# Changing an antibody interface against a bacterial DUF3791 protein

## The starting design

The starting design was an antibody Fv, made of a heavy chain (HC) and a light chain (LC), set against a mostly helical surface of a bacterial DUF3791 domain-containing protein. Every structure and every effect on binding described here was computed rather than measured.

Target sequence: MAEEMISKERIDYTIDLLITMAVEEIAEDTGKSPKEILPEFYSSKTGKALYDEQTRLWCNGPSYIAELYMDELSKRKI

Starting design: VH: QVQLVESGGGLVQPGRSLRLSCAASGFTFSSYDMHWVRQVPGKGLEWVSGINGGGSSTVYADFVKGRFTIARDNAKNSLFLQMNSLRAEDTALYYCAKGRRPSRTVGSGLDVWGQGTTVTVSS VL: AIQMTQSPSSLSASVGDRVTITCRTSQTTAYFLNWYQQKPGKAPKLLIYDADYLQSGVPSRFSGSGYGTDFTLTISSLQPEDFATYFCQQDLNPPWAFGQGTKVEIK

Structure prediction before any mutation:
């Protein structure tokens, strides 16, 4: 029970760290603040897929996640 | 315009080898993932293999792993499929296809396809 | 590998009909699900990418929806030129996979 909770907690921590790092890259690229980006990222397709552990997107680096999100944003504005 | 042209198909006996080529033009070839997809006439599509823009990462379908090798030559804008130990079930039309996204991200579809080259494996 | 199942395998419909094709995956592909149209003697053509985005040059009567394991391609008002076979395809996790196809015939 405790070990299973810790293992899930470590995956969630990894995802949270990736989001932090990806959002900072997005902030550099867009000129927006991380505080503006973060809520939009959590509600995005990219954010939803990242938290879906079975996708294994959490196995990728933050630049990969940031590029996926930037592609998603470009499609929304059209 | 973006164009992909396959060649190298033909009639071969089981156990023999063929090398397929795909000539690319109209885009920065080295920036995009490339794929081989096959189809038995009148049947469904079957993904065969993919290679990233730089050529350092390759992936294969389970049914061809160990027999086929995907490669690219970015200086010549060319994609290749080396097909060894061919079997009757490898008989198909083989398409070259381009990934929609620049290399470094997963998926998002195959936006440009060639017209295919036919491989027939028969005694 | 992720198994991809389309329904129906074939259908006949009249011009103007709303046509719905479904694709079910054996495990989540999130939004990484694409749709292709293939006419006889031609290479496949990308219609929809990332579940619900329309590829450039594709008529707006085509739309996609879904997330996870259940996806839908809809043709809102079937036209004579929509006679074709339609394929779904996942590209989240290698090996990539196509559905078996859905043949649409116009009455």

Residues are numbered sequentially along each chain. HC CDR3 brought positive charge to an acidic patch: Arg100 and Arg101 formed salt bridges with target Asp71, and Arg104 with target Glu67. Nearby, HC Val106 rested against target Tyr64.

The LC supplied the opposite charge, pairing Asp50 with target Lys75 and Asp52 with target Lys45. LC tyrosines lay along those lysines, while LC Phe32 and Leu92 covered a hydrophobic patch around target Leu57. Each variant was compared with the parent sequence, meaning the best design up to that point.

## LC Y49E, D52Y and Y53W

Together, LC Y49E, D52Y and Y53W were predicted to be damaging. In the parent, LC Tyr49 and Tyr53 lay against target Lys75, and LC Asp52 paired with target Lys45. The variant could not be placed reliably, so its contacts were unknown, although removing that charge pair may have contributed.

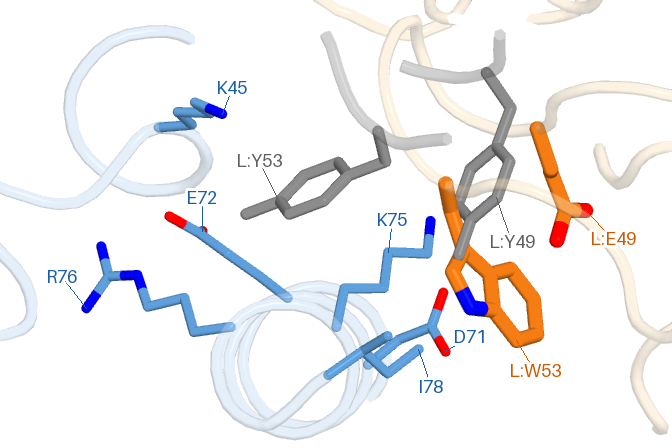
LC Y53W and Y49E near target Lys45, Asp71 and Lys75, with old side chains gray, new ones orange and target residues blue. Each close-up shows one of several predicted models, with close polar atoms joined by dashes; a bond that most other predictions lack is treated as absent in the text.

## LC Y49N

LC Y49N was expected to enhance affinity. This framework tyrosine had leaned on target Lys75, whereas the smaller asparagine hardly reached it. The contacts did not explain the gain. The variant became the parent sequence.

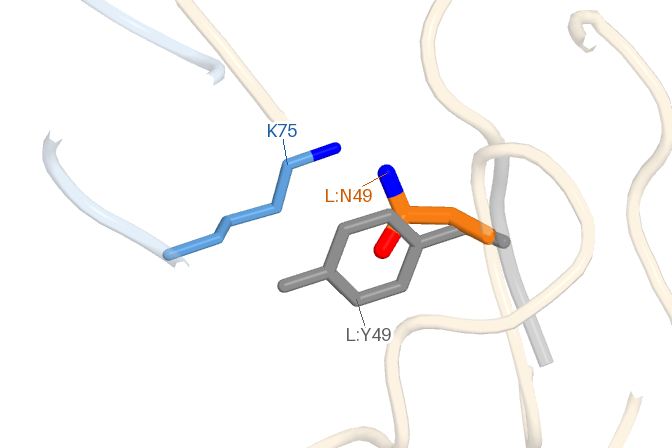
LC Y49N beside target Lys75.

## LC A30Y

LC A30Y was predicted to be severely damaging. The CDR1 alanine had only grazed target Ala49 and Thr55, and with tyrosine no dependable model of the complex emerged. There may have been too little room for a ring, and alanine stayed.

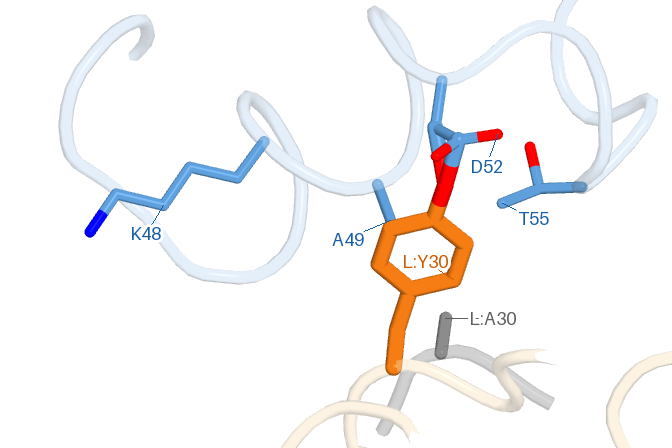
LC A30Y with target Lys48, Ala49, Asp52 and Thr55.

## HC R104K

With HC R104K, affinity was expected to be greatly enhanced. In the current parent, the arginine lay against target Tyr64; the lysine instead brushed target Glu67. Hydrogen bonds appeared from HC Ser103 to target Glu67 and from LC Asn49 to target Lys75, while HC Val106 lost its packing against Tyr64. The benefit may therefore have come from the surrounding interface settling differently. The change was carried forward.

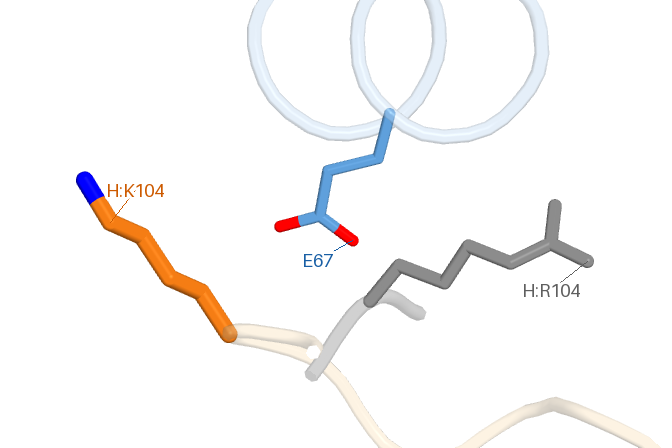
HC R104K near target Glu67, with the old binder overlaid on the new pose.

## LC Y31W

LC Y31W was expected to reduce affinity sharply. Tryptophan kept the CDR1 tyrosine's contacts with target Lys45, Thr46 and Ala49 and also reached Leu68. However, the hydrogen bonds just gained by HC Ser103 and LC Asn49 disappeared, as did one from the LC Asp50 backbone to target Lys45. Extra packing apparently failed to repay those losses, and the variant was set aside.

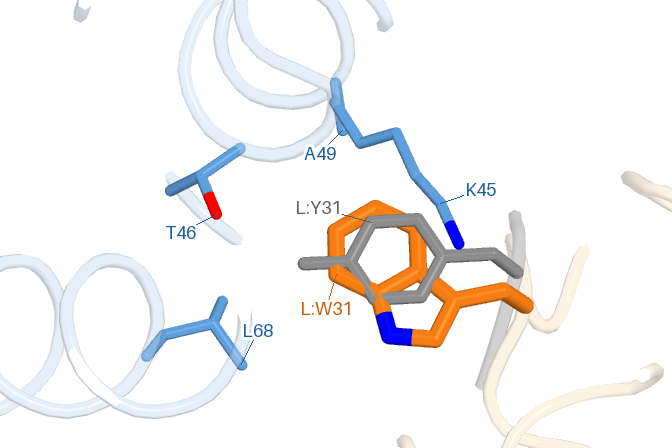
LC Y31W among target Lys45, Thr46, Ala49 and Leu68.

## LC L92N

The CDR3 change LC L92N was predicted to be damaging. Leucine had nestled against target Thr55 and Leu57. Asparagine traded that for a hydrogen bond to the Thr55 backbone, and the LC Asp50 backbone lost its bond to target Lys45. Leucine was retained, its nonpolar side chain probably being the better partner for Leu57.

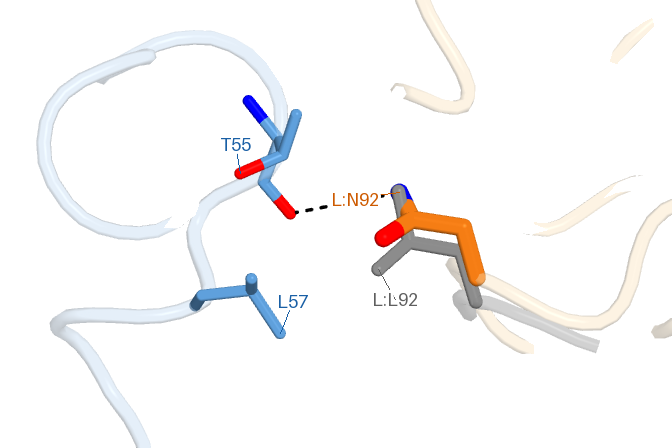
LC L92N next to target Thr55 and Leu57.

## HC R101S and K104N with LC A30T

Combining HC R101S, HC K104N and LC A30T was expected to reduce affinity greatly. HC Arg101 had formed salt bridges with target Glu67 and Asp71, while the other two residues made only glancing contact. No trustworthy pose was obtained. Stripping positive charge from a loop facing acids was a plausible cause, though no single change could be blamed.

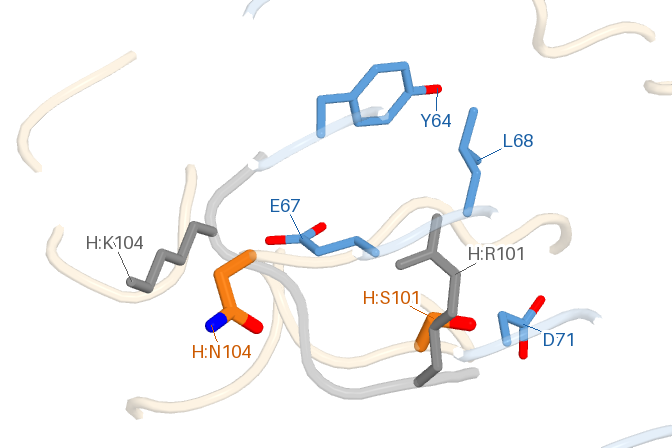
HC R101S and K104N overlaid on the earlier design's pose, near target Tyr64, Glu67 and Asp71.

## HC S103A

HC S103A was predicted to be damaging. Serine had hydrogen-bonded to target Glu67, which alanine, lacking the hydroxyl, merely skimmed. HC Lys104 gained packing against that glutamate, but this seemingly did not replace the bond. Serine was kept.

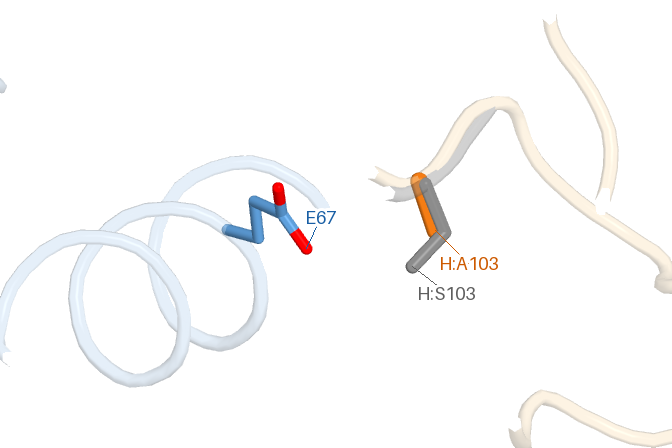
HC S103A beside target Glu67.

## HC R101Y

A large reduction in affinity was expected from HC R101Y. Tyrosine lay against target Asp71 and Lys75 but could not reproduce arginine's salt bridges to Glu67 and Asp71. HC Arg100 also lost its bridge to Asp71, and HC Thr105 its packing against target Tyr64, suggesting that Arg101 helped position the loop. The parent sequence stood.

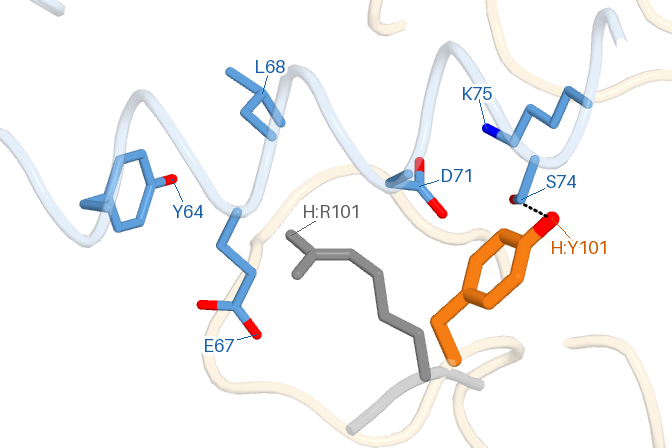
HC R101Y with target residues including Glu67, Asp71 and Lys75.

## HC R100K

HC R100K was predicted to be highly damaging. Arginine had paired with target Asp71, whereas lysine found no stable partner. HC Val106 regained contact with target Tyr64, but losses included the HC Ser103 bond to target Glu67 and LC Phe32 packing against target Leu57. Charge alone seemed insufficient here, perhaps because the site needed arginine's reach and broad guanidinium group. Arginine remained.

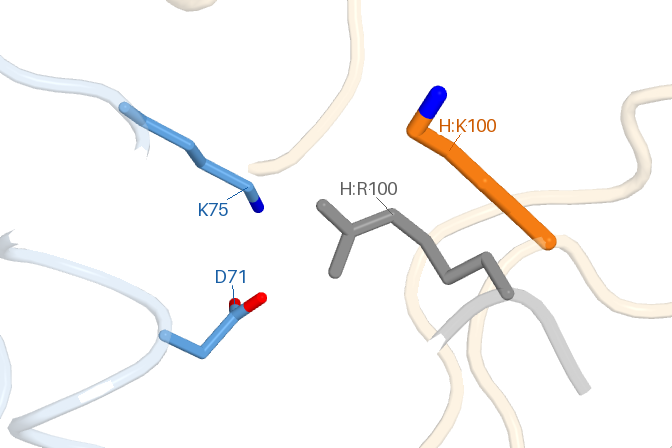
HC R100K near target Asp71 and Lys75.

## HC T105Y and S108G with LC Y31W

The combination of HC T105Y, HC S108G and LC Y31W was predicted to be advantageous. Where HC Thr105 had touched target Tyr64, tyrosine spread across Ser63, Tyr64 and Glu67 and hydrogen-bonded to the Tyr64 backbone. HC position 108 had no lasting target contact before or after. LC Trp31 kept packing against target Lys45 and Ala49 but not Thr46.

The broader footprint of Tyr105 offered one explanation, but no variant isolated it. Tryptophan had been unfavorable alone, so it may have been either accommodated or outweighed. All three changes entered the parent sequence.

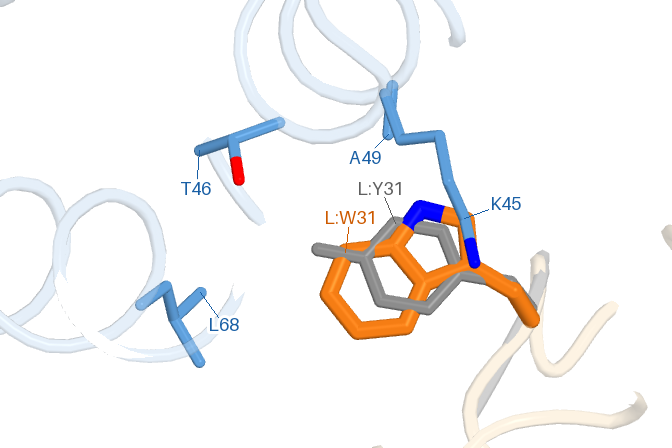
LC Y31W with target Lys45, Thr46, Ala49 and Leu68.

## HC R101N

HC R101N was expected to reduce affinity substantially. The short, neutral asparagine scarcely reached target Asp71, where arginine had bridged it and Glu67. As with tyrosine at this position, neighboring HC Arg100 lost its salt bridge too, again suggesting that the arginines worked together. The change was dropped.

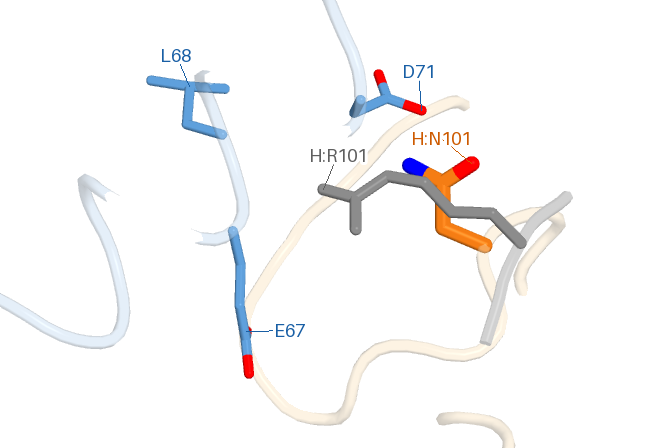
HC R101N near target Glu67, Leu68 and Asp71.

## HC Y105N with LC Y53F and L92Y

The variant carrying HC Y105N, LC Y53F and LC L92Y was predicted to be strongly damaging. HC Asn105 still touched target Tyr64 and hydrogen-bonded to Glu67, but covered less of the helix. LC Phe53 stayed against target Lys75, and LC Tyr92 kept contact with target Leu57 while bonding to the backbone of Thr55 and Arg56. Salt bridges from HC Arg101 to target Glu67 and from LC Asp52 to target Lys45 were lost, possibly outweighing the new bonds. The changes, whose effects could not be separated, were not kept.

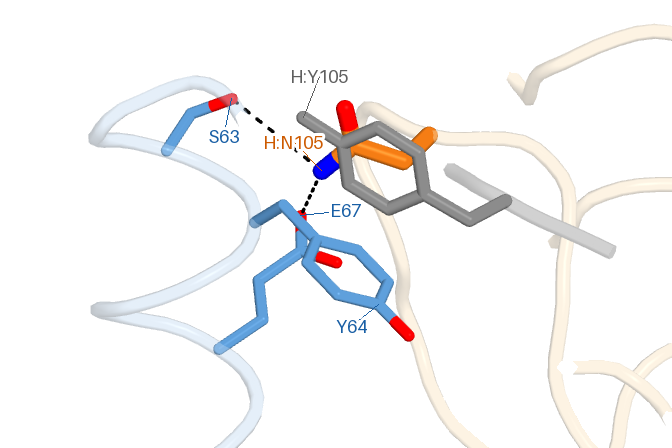
HC Y105N against target Ser63, Tyr64 and Glu67.

## HC R100Y with LC T28S and W31M

Affinity was expected to fall steeply with HC R100Y, LC T28S and LC W31M. In the parent, HC Arg100 paired with target Asp71, LC Thr28 touched target Gln54 and Thr55, and LC Trp31 covered target Lys45 and Ala49. The variant's placement was too uncertain to interpret, although the result was consistent with a need for Arg100.

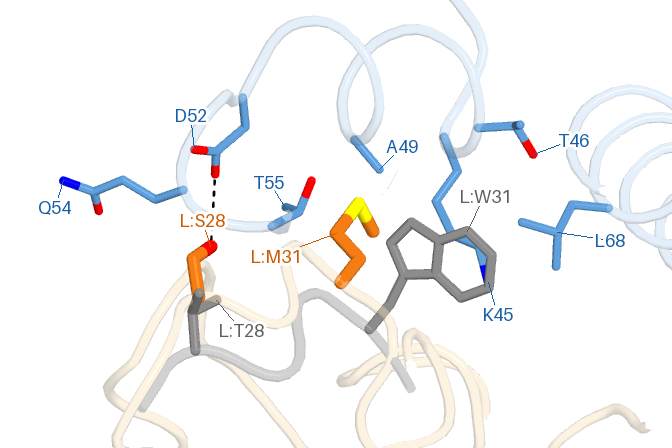
LC T28S and W31M with target residues including Lys45, Ala49, Gln54 and Thr55.

## HC R101W with LC N49R and Y53F

HC R101W, LC N49R and LC Y53F were jointly predicted to be very damaging. HC Trp101 replaced arginine's salt bridges with packing across target Tyr64, Glu67, Leu68 and Asp71. LC Arg49 reached target Asp71, but put positive charge beside target Lys75, to which asparagine had hydrogen-bonded. LC Phe53 preserved the ring contact with Lys75. Both lost charge pairing and new repulsion may have mattered, and the parent was retained.

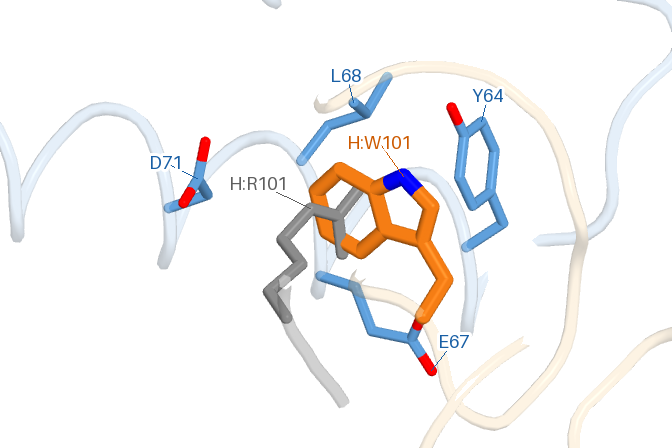
HC R101W near target Tyr64, Glu67, Leu68 and Asp71, with the old binder overlaid on the new pose.

## The final design and what the target favored

The best design carried HC R104K, T105Y and S108G with LC Y31W and Y49N. Its interface was modelled with confidence, and the changes together were expected to enhance affinity greatly over the start.

Final design: VH: QVQLVESGGGLVQPGRSLRLSCAASGFTFSSYDMHWVRQVPGKGLEWVSGINGGGSSTVYADFVKGRFTIARDNAKNSLFLQMNSLRAEDTALYYCAKGRRPSKYVGGGLDVWGQGTTVTVSS VL: AIQMTQSPSSLSASVGDRVTITCRTSQTTAWFLNWYQQKPGKAPKLLINDADYLQSGVPSRFSGSGYGTDFTLTISSLQPEDFATYFCQQDLNPPWAFGQGTKVEIK

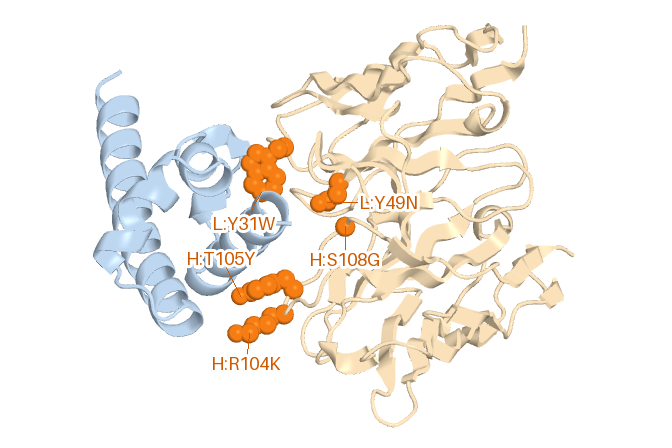
The final complex, with the target pale blue, the binder pale orange and side chains that differ from the start as orange spheres.

The predictions favored arginines at HC 100 and 101 facing target Asp71 and Glu67, supported by a hydroxyl at HC 103 and lysine rather than arginine at HC 104. Tyrosine at HC 105, lying over target Tyr64, was favored as part of a combination. On the LC, they favored a small residue at 30, asparagine at 49 and leucine at 92 against target Leu57. The best model also kept LC Asp50 and Asp52 opposite target lysines, though neither was tested alone.

They argued against replacing either key arginine, even with lysine at HC 100, against bulk at LC 30, and against giving up established salt bridges or hydrogen bonds for additional aromatic packing.